# Replacement series in a minibinder against an FeS cluster biogenesis protein

The target was an FeS cluster biogenesis domain-containing protein, possibly a single domain of it. Its site combined short helices, strands and loops, with aromatic and charged side chains. The binder was a 63-residue minibinder that met this site with two helices.

Target sequence: MELHSGTFNPEDFPWQGLTLTPAAAAHIRELAAKQPGILGVRLSVKQTGCAGFGYVLDTVREPDKDDLVFEAEGAKLFVPLKAMPFIDGTEVDYVQEGLNQLFKFHNPKAQNECGCGESFGV

Starting binder sequence: SPREARELRGLIREMRRENAAMLDEQERQAGEPDSPMRRWIADMRRRTARFAAALLRRAPELQ

In silico complex, binder last:
Amino acid sequence: MELHSGTFNPEDFPWQGLTLTPAAAAHIRELAAKQPGILGVRLSVKQTGCAGFGYVLDTVREPDKDDLVFEAEGAKLFVPLKAMPFIDGTEVDYVQEGLNQLFKFHNPKAQNECGCGESFGV
Amino acid sequence: SPREARELRGLIREMRRENAAMLDEQERQAGEPDSPMRRWIADMRRRTARFAAALLRRAPELQ
């Protein structure tokens, strides 16, 4: 086991892992291509003001020491170890809703009636 | 290696501490007993414990 950024092998640990749809992978590749040094995106969680957790998505230049890496179709998704109990098994999608395009997160373990909207910045 | 095992144990302790703090705060904000939110919090506490235990079982194998 290595403790460097992106060195955890998800198959060696007790989790199911996260997945990317082809649309999400394509958009992550676009984000990485916008500026040199962007490796991918990091999905984490934070508390929200209405008694739940929100997803936080950031671009990654330097992985953290506890980041796991999930790869699909040339896209890298980084996840802090501490987030895994909350979001393991999440599928990350990228969809059009009306005139906007945004990431969507499908987490089978989430309480779907928690009223906080998901938000992220890129 | 023994160093890798120590680092993993440190990361596991940090994960448990941070997740407990987040779940404690959510519990303070949660409303009625037996609500779906409180059951979800309890489930997340169990999942954090299970992940930590499974990872700790892997740590001796690295020594």

Nothing here was measured; all structures and outcomes were computed. Each mutant was built on and compared with the working design, the best sequence up to that point.

## L8Y+M15W

Binder Leu8 grazed target Leu3, and binder Met15 lay against target Leu81, Lys82 and Pro85. Predicted binding was weaker in this mutant than in the working design, which stayed unchanged. Tyr8 reached target Thr7 and Phe8, while Trp15 kept the methionine's partners. Binder Asn19 left target Phe86, so the added bulk may have disturbed the seating of the first helix.

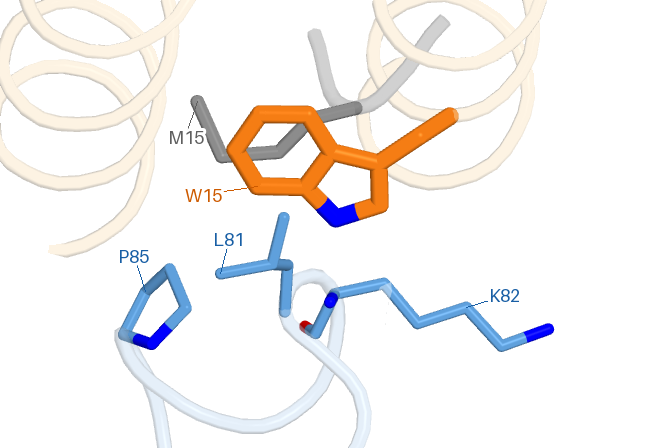
M15W, with the old side chain in gray, the new one in orange, and target Leu81, Lys82 and Pro85 in blue. Throughout, dashed lines are the polar contacts of just the one model drawn; a bond that most other predictions lack is treated as absent in the text.

## E18L+T48Y

Binder Glu18 formed a salt bridge with target Lys82, and binder Thr48 rested on target Pro85. Modelled association was strongly disfavored relative to the working design, and the pair was dropped. The mutant could not be placed reliably on the target. Loss of the charge pair or crowding by tyrosine could have been responsible.

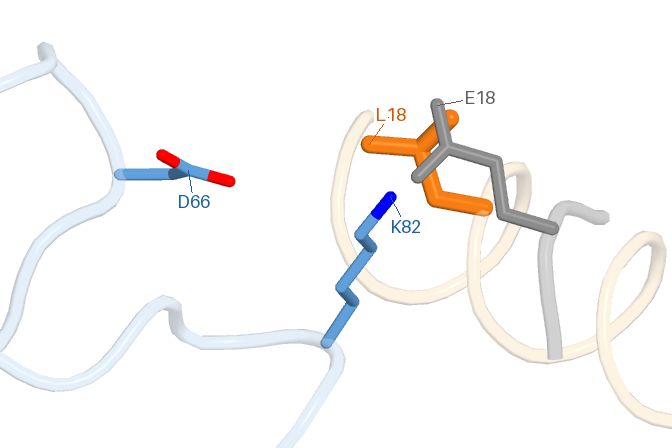
E18L beside target Asp66 and Lys82.

## M37D+L55M

Binder Met37 brushed target Ala51 and Gly52, while binder Leu55 sat against target Phe13 and Trp15. The computed interaction roughly matched that of the working design, so neither replacement was kept. Asp37 remained peripheral, and Met55 met target Trp15 and Leu81, suggesting that another flexible hydrophobic side chain could serve there.

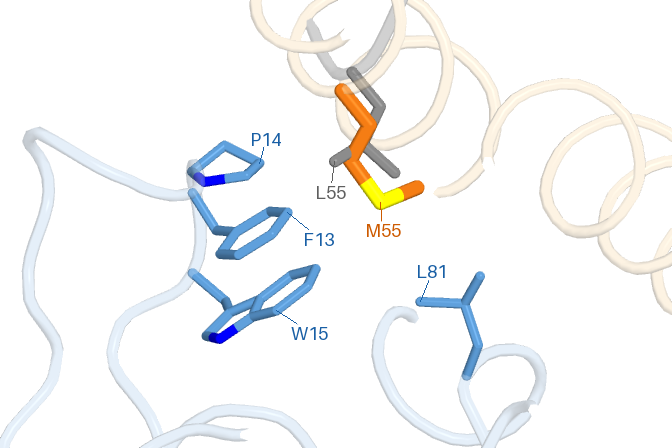
L55M with target Phe13, Pro14, Trp15 and Leu81.

## L11A+Q26M

Binder Leu11 touched target Lys65. Binder Gln26 lay against target Gln47, Gly52 and Phe53, hydrogen-bonding to the Gly52 backbone. Predicted binding improved, and both replacements entered the working design. Ala11 only skimmed the target, while Met26 kept the same neighbors without the hydrogen bond. Less bulk at position 11 or a more hydrophobic partner for target Phe53 may have helped.

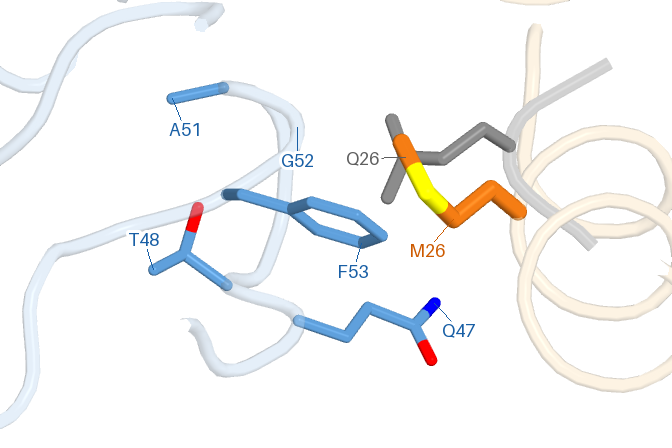
Q26M near target Gln47, Gly52 and Phe53.

## F51W+L55M

Binder Phe51 nestled among target Trp15, Met84, Pro85 and Asp88, with binder Leu55 on target Phe13 and Trp15. This mutant was expected to be far less able to bind and was discarded. Trp51 added target Pro14, but Met55 lost target Trp15, and binder Met15 and Thr48 left target Pro85. Since L55M had been tolerated earlier, the larger ring was the likelier cause.

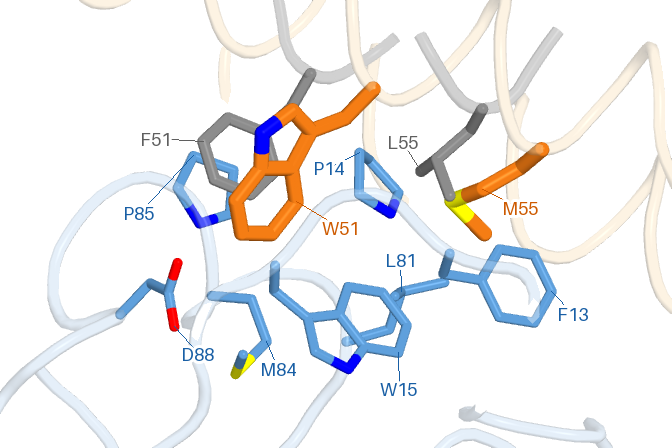
F51W+L55M among target Phe13, Pro14, Trp15, Leu81, Met84 and Pro85.

## E18Q+M44I

Binder Glu18 paired with target Lys82, and binder Met44 leaned on target Phe86. Predicted affinity about equaled that of the working design, which was retained. Gln18 hydrogen-bonded to the same lysine, and Ile44 touched target Pro85 and Phe86. Each apparently preserved enough of the original polar or hydrophobic contact.

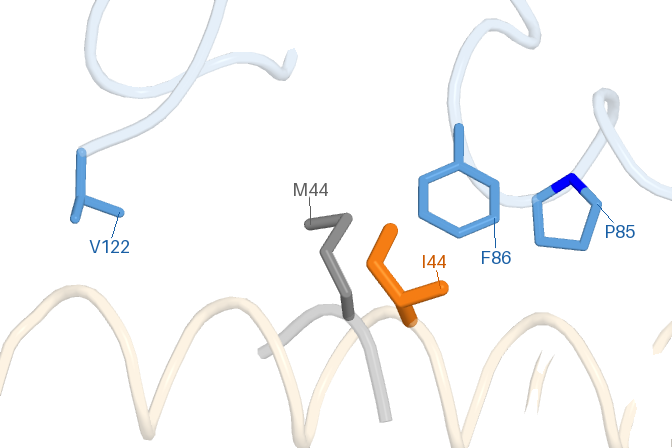
M44I with target Pro85, Phe86 and Val122.

## A11I+A54S

Binder Ala11 lightly touched target Phe8, Asp66 and Leu81, and binder Ala54 sat on target Pro14. In this mutant, modelled binding was weaker than in the working design, so both alanines stayed. Ile11 pressed against target Lys65 and Asp66, Ser54 lost the proline contact, and the binder shifted. Branched bulk beside the charged loop, or a hydroxyl facing a nonpolar ring, may have been unfavorable.

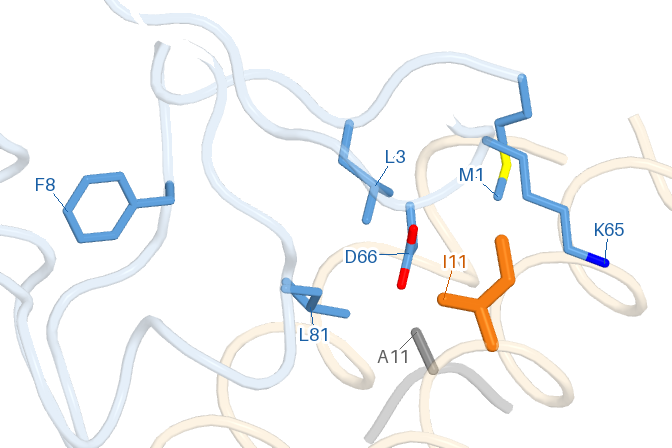
A11I near target Phe8, Lys65, Asp66 and Leu81.

## E14R+E18D

Binder Glu14 lay near the like charge of target Asp66, while binder Glu18 bridged to target Lys82. Computed association was favored over the working design, and both replacements were carried forward. Arg14 formed a salt bridge with target Asp66 and lay against target Lys65 despite its positive charge. The shorter Asp18 kept its bridge. Turning repulsion into attraction was a plausible reason, although neither replacement was tested alone.

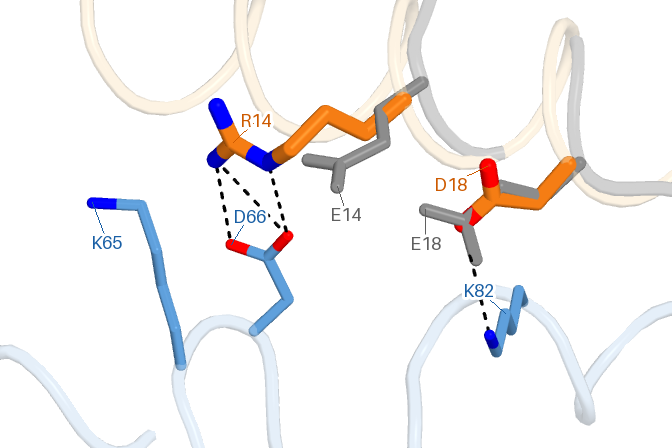
E14R+E18D facing target Lys65, Asp66 and Lys82.

## L8A+R58Y

Binder Leu8 touched target Phe8. Binder Arg58 lay on target Asp12 and Phe13 and hydrogen-bonded to the Asp12 backbone. The mutant's predicted interaction approximately matched that of the working design, and it was not adopted. Both new residues kept these contacts, and Tyr58 added target Pro14. Binder Ala54 lost that proline, perhaps offsetting any gain.

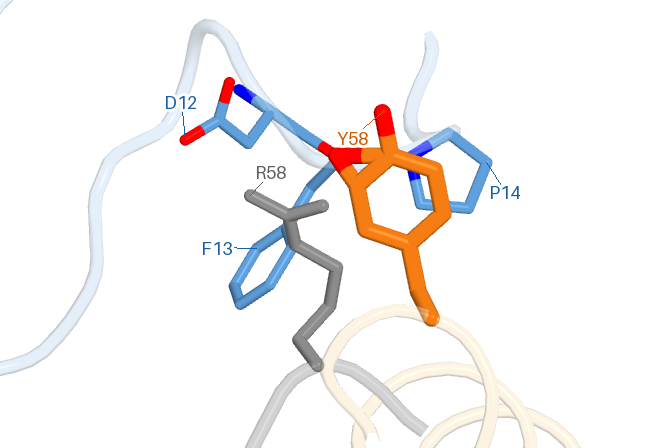
R58Y alongside target Asp12, Phe13 and Pro14.

## E7T+F51R

Binder Glu7 had no lasting partner, whereas binder Phe51 contacted target Trp15, Met84, Pro85 and Asp88. Predicted binding suffered greatly, and the mutant was rejected. Thr7 remained free, Arg51 held only target Trp15, and binder Asp18 lost its salt bridge. Placing a charge in a largely hydrophobic patch probably cost the most.

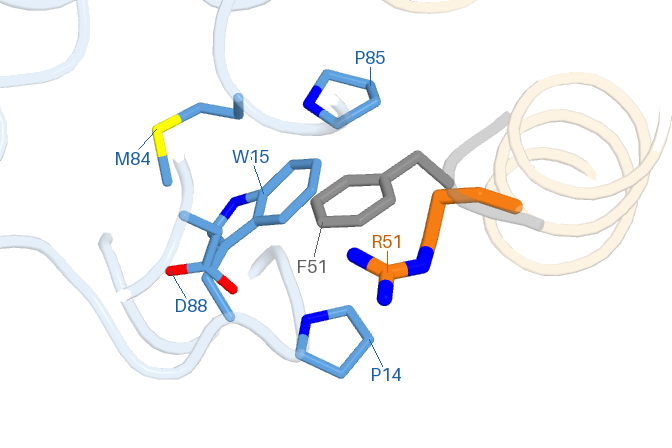
F51R with target Pro14, Trp15, Met84, Pro85 and Asp88.

## R14Q+M22I

Binder Arg14 engaged target Lys65 and Asp66, and binder Met22 spanned target Phe53 and Phe86. The replacements were predicted to leave the binder much less able to bind, and neither was kept. Gln14 found no stable partner, and Ile22 reached only target Phe53. Both the missing salt bridge and the shorter reach of isoleucine may have contributed.

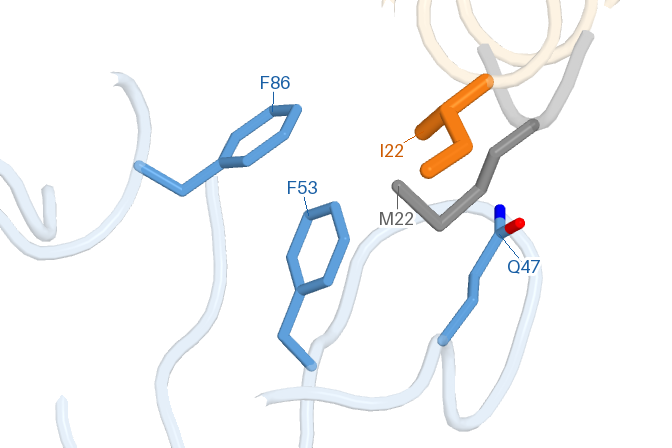
M22I near target Gln47, Phe53 and Phe86.

## F51M

Binder Phe51, bordered by target Trp15, Met84, Pro85 and Asp88, was replaced alone. Computed affinity was about equal to that of the working design, which kept phenylalanine. Met51 retained all those partners except Asp88, suggesting that hydrophobic fit mattered more than aromaticity.

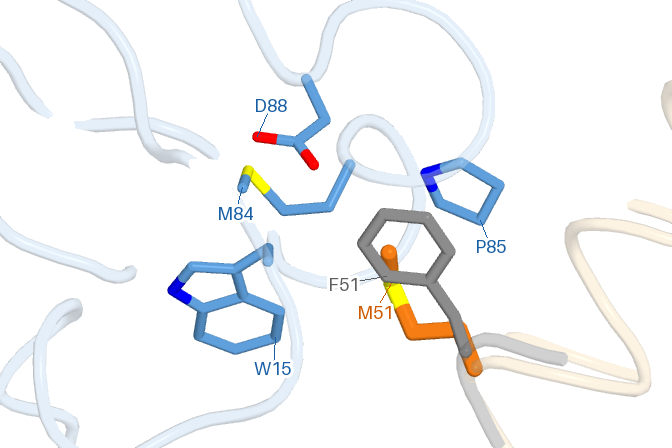
F51M among target Trp15, Met84, Pro85 and Asp88.

## E7A+M26G

Binder Glu7 lacked a consistent contact, and binder Met26 covered target Gln47, Gly52 and Phe53. Predicted binding was about as strong as in the working design, which stood. Ala7 and Gly26 scarcely reached the target, but binder Leu23, Met37 and Trp40 picked up target Phe53, Gly52 and Phe86, respectively. These neighbors may have compensated for the missing side chain.

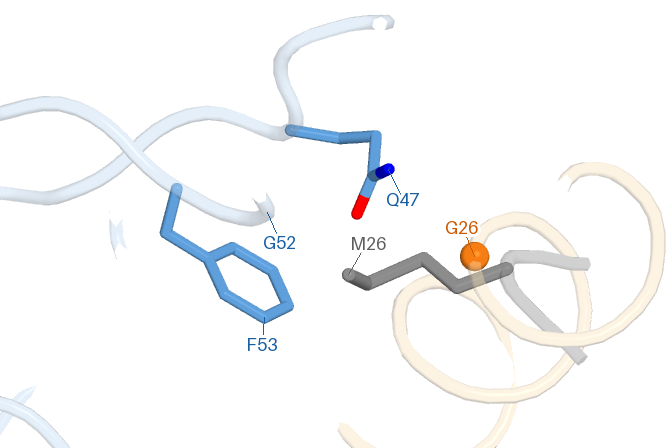
M26G beside target Gln47, Gly52 and Phe53.

## A11I+F51W

Binder Ala11 skimmed target Asp66 and Leu81, while binder Phe51 occupied the patch around target Trp15 and Met84. Modelled association was heavily disfavored relative to the working design, and the pair was set aside. Ile11 met target Asp66 and Trp51 added target Pro14, but binder Arg14, Met15 and Met22 lost packing contacts. Both replacements had appeared in earlier setbacks, consistent with limited room at these positions.

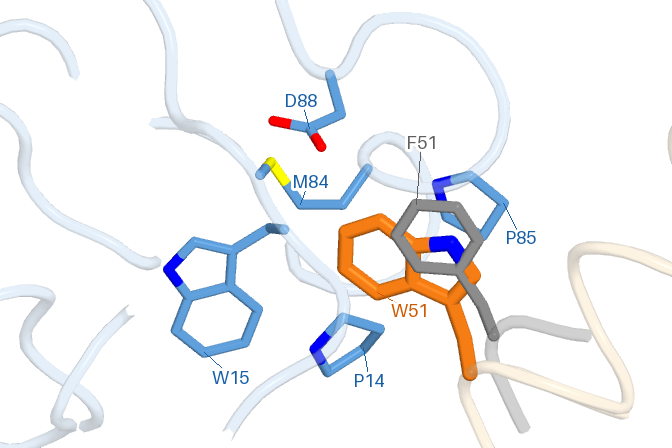
F51W with target Pro14, Trp15, Met84, Pro85 and Asp88.

## T48D

Binder Thr48 now made only glancing contact with target Pro85 and Phe86. Carrying T48D, the binder formed a stronger predicted interaction and became the working design. Asp48 touched the same residues just as lightly, while binder Leu8 gained target Phe13. The benefit belonged to this replacement, but its own contacts did not explain it.

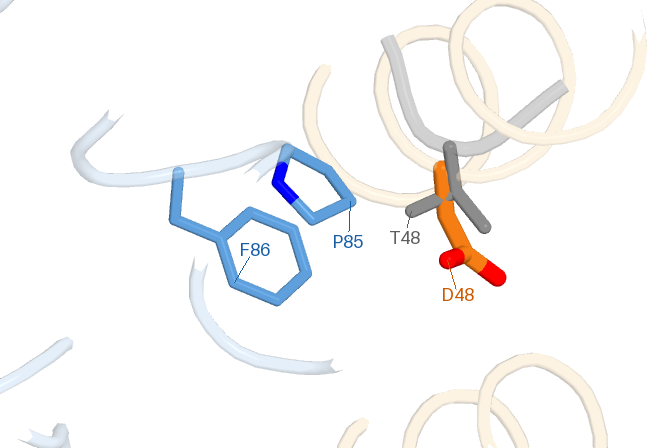
T48D near target Pro85 and Phe86.

## L8I+M44R

Binder Leu8 rested on target Phe13, and binder Met44 on target Phe53 and Phe86. Computed binding suffered severely, so the working design was unchanged. Ile8 kept its partner, but Arg44 lost target Phe53 and the binder moved on the site. A charge against the aromatic pair was the more likely cause.

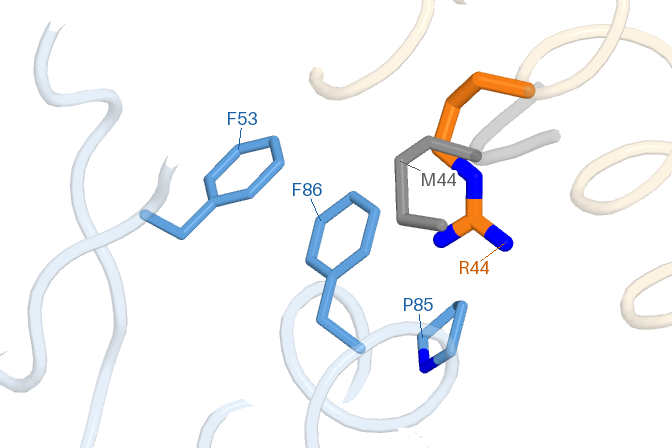
M44R facing target Phe53, Pro85 and Phe86.

## M15E+R47K

Binder Met15 contacted target Leu81, Lys82 and Pro85, and binder Arg47 hydrogen-bonded to the backbone of target Lys109. The mutant was expected to bind about as well as the working design and was not taken forward. Glu15 kept only target Lys82, and Lys47 lost the hydrogen bond. New packing by binder Asp48 and Phe51 may have balanced these losses.

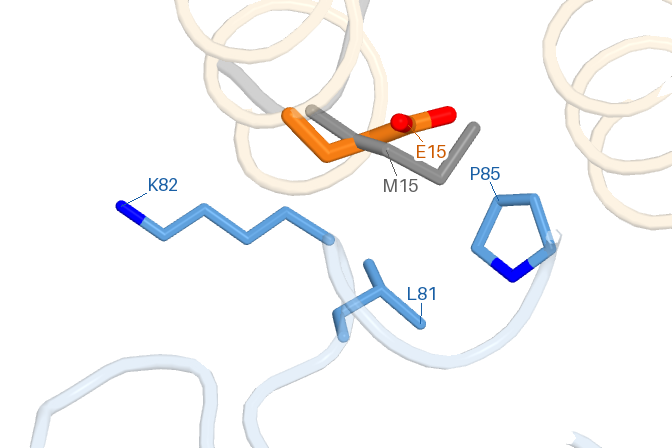
M15E with target Leu81, Lys82 and Pro85.

## The design carrying L11A+E14R+E18D+Q26M+T48D

The best design overall combined these five replacements and was predicted to bind far better than the starting sequence, with a confidently modelled interface.

Final binder sequence: SPREARELRGAIRRMRRDNAAMLDEMERQAGEPDSPMRRWIADMRRRDARFAAALLRRAPELQ

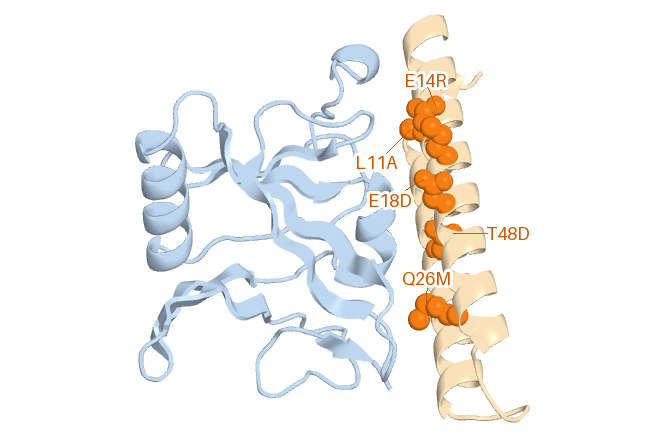
The whole final complex, with the target in pale blue, the binder in pale orange, and side chains differing from the start as orange spheres.

## What the target wanted

The predictions favored moderately sized hydrophobic side chains over two target patches. Binder Phe51, Ala54 and Leu55 covered the surface around target Pro14, Trp15, Met84 and Pro85, with methionine tolerated at 51 and 55. Binder Met22, Met26, Trp40 and Met44 covered the region of target Phe53 and Phe86, with isoleucine tolerated at 44. Some contacts appeared dispensable, since paired mutants lacking binder Met15 or Met26 held level.

Around these patches, the predictions favored a small residue at binder position 11, arginine at 14 opposite target Asp66, an acidic or hydrogen-bonding residue at 18 opposite target Lys82, and aspartate at 48. They argued against tryptophan at binder position 51, arginine at 44 or 51, and isoleucine at 11, although each was tested only alongside another replacement. They also disfavored L8Y+M15W and, more strongly, E18L+T48Y and R14Q+M22I, which each removed a salt-bridging side chain.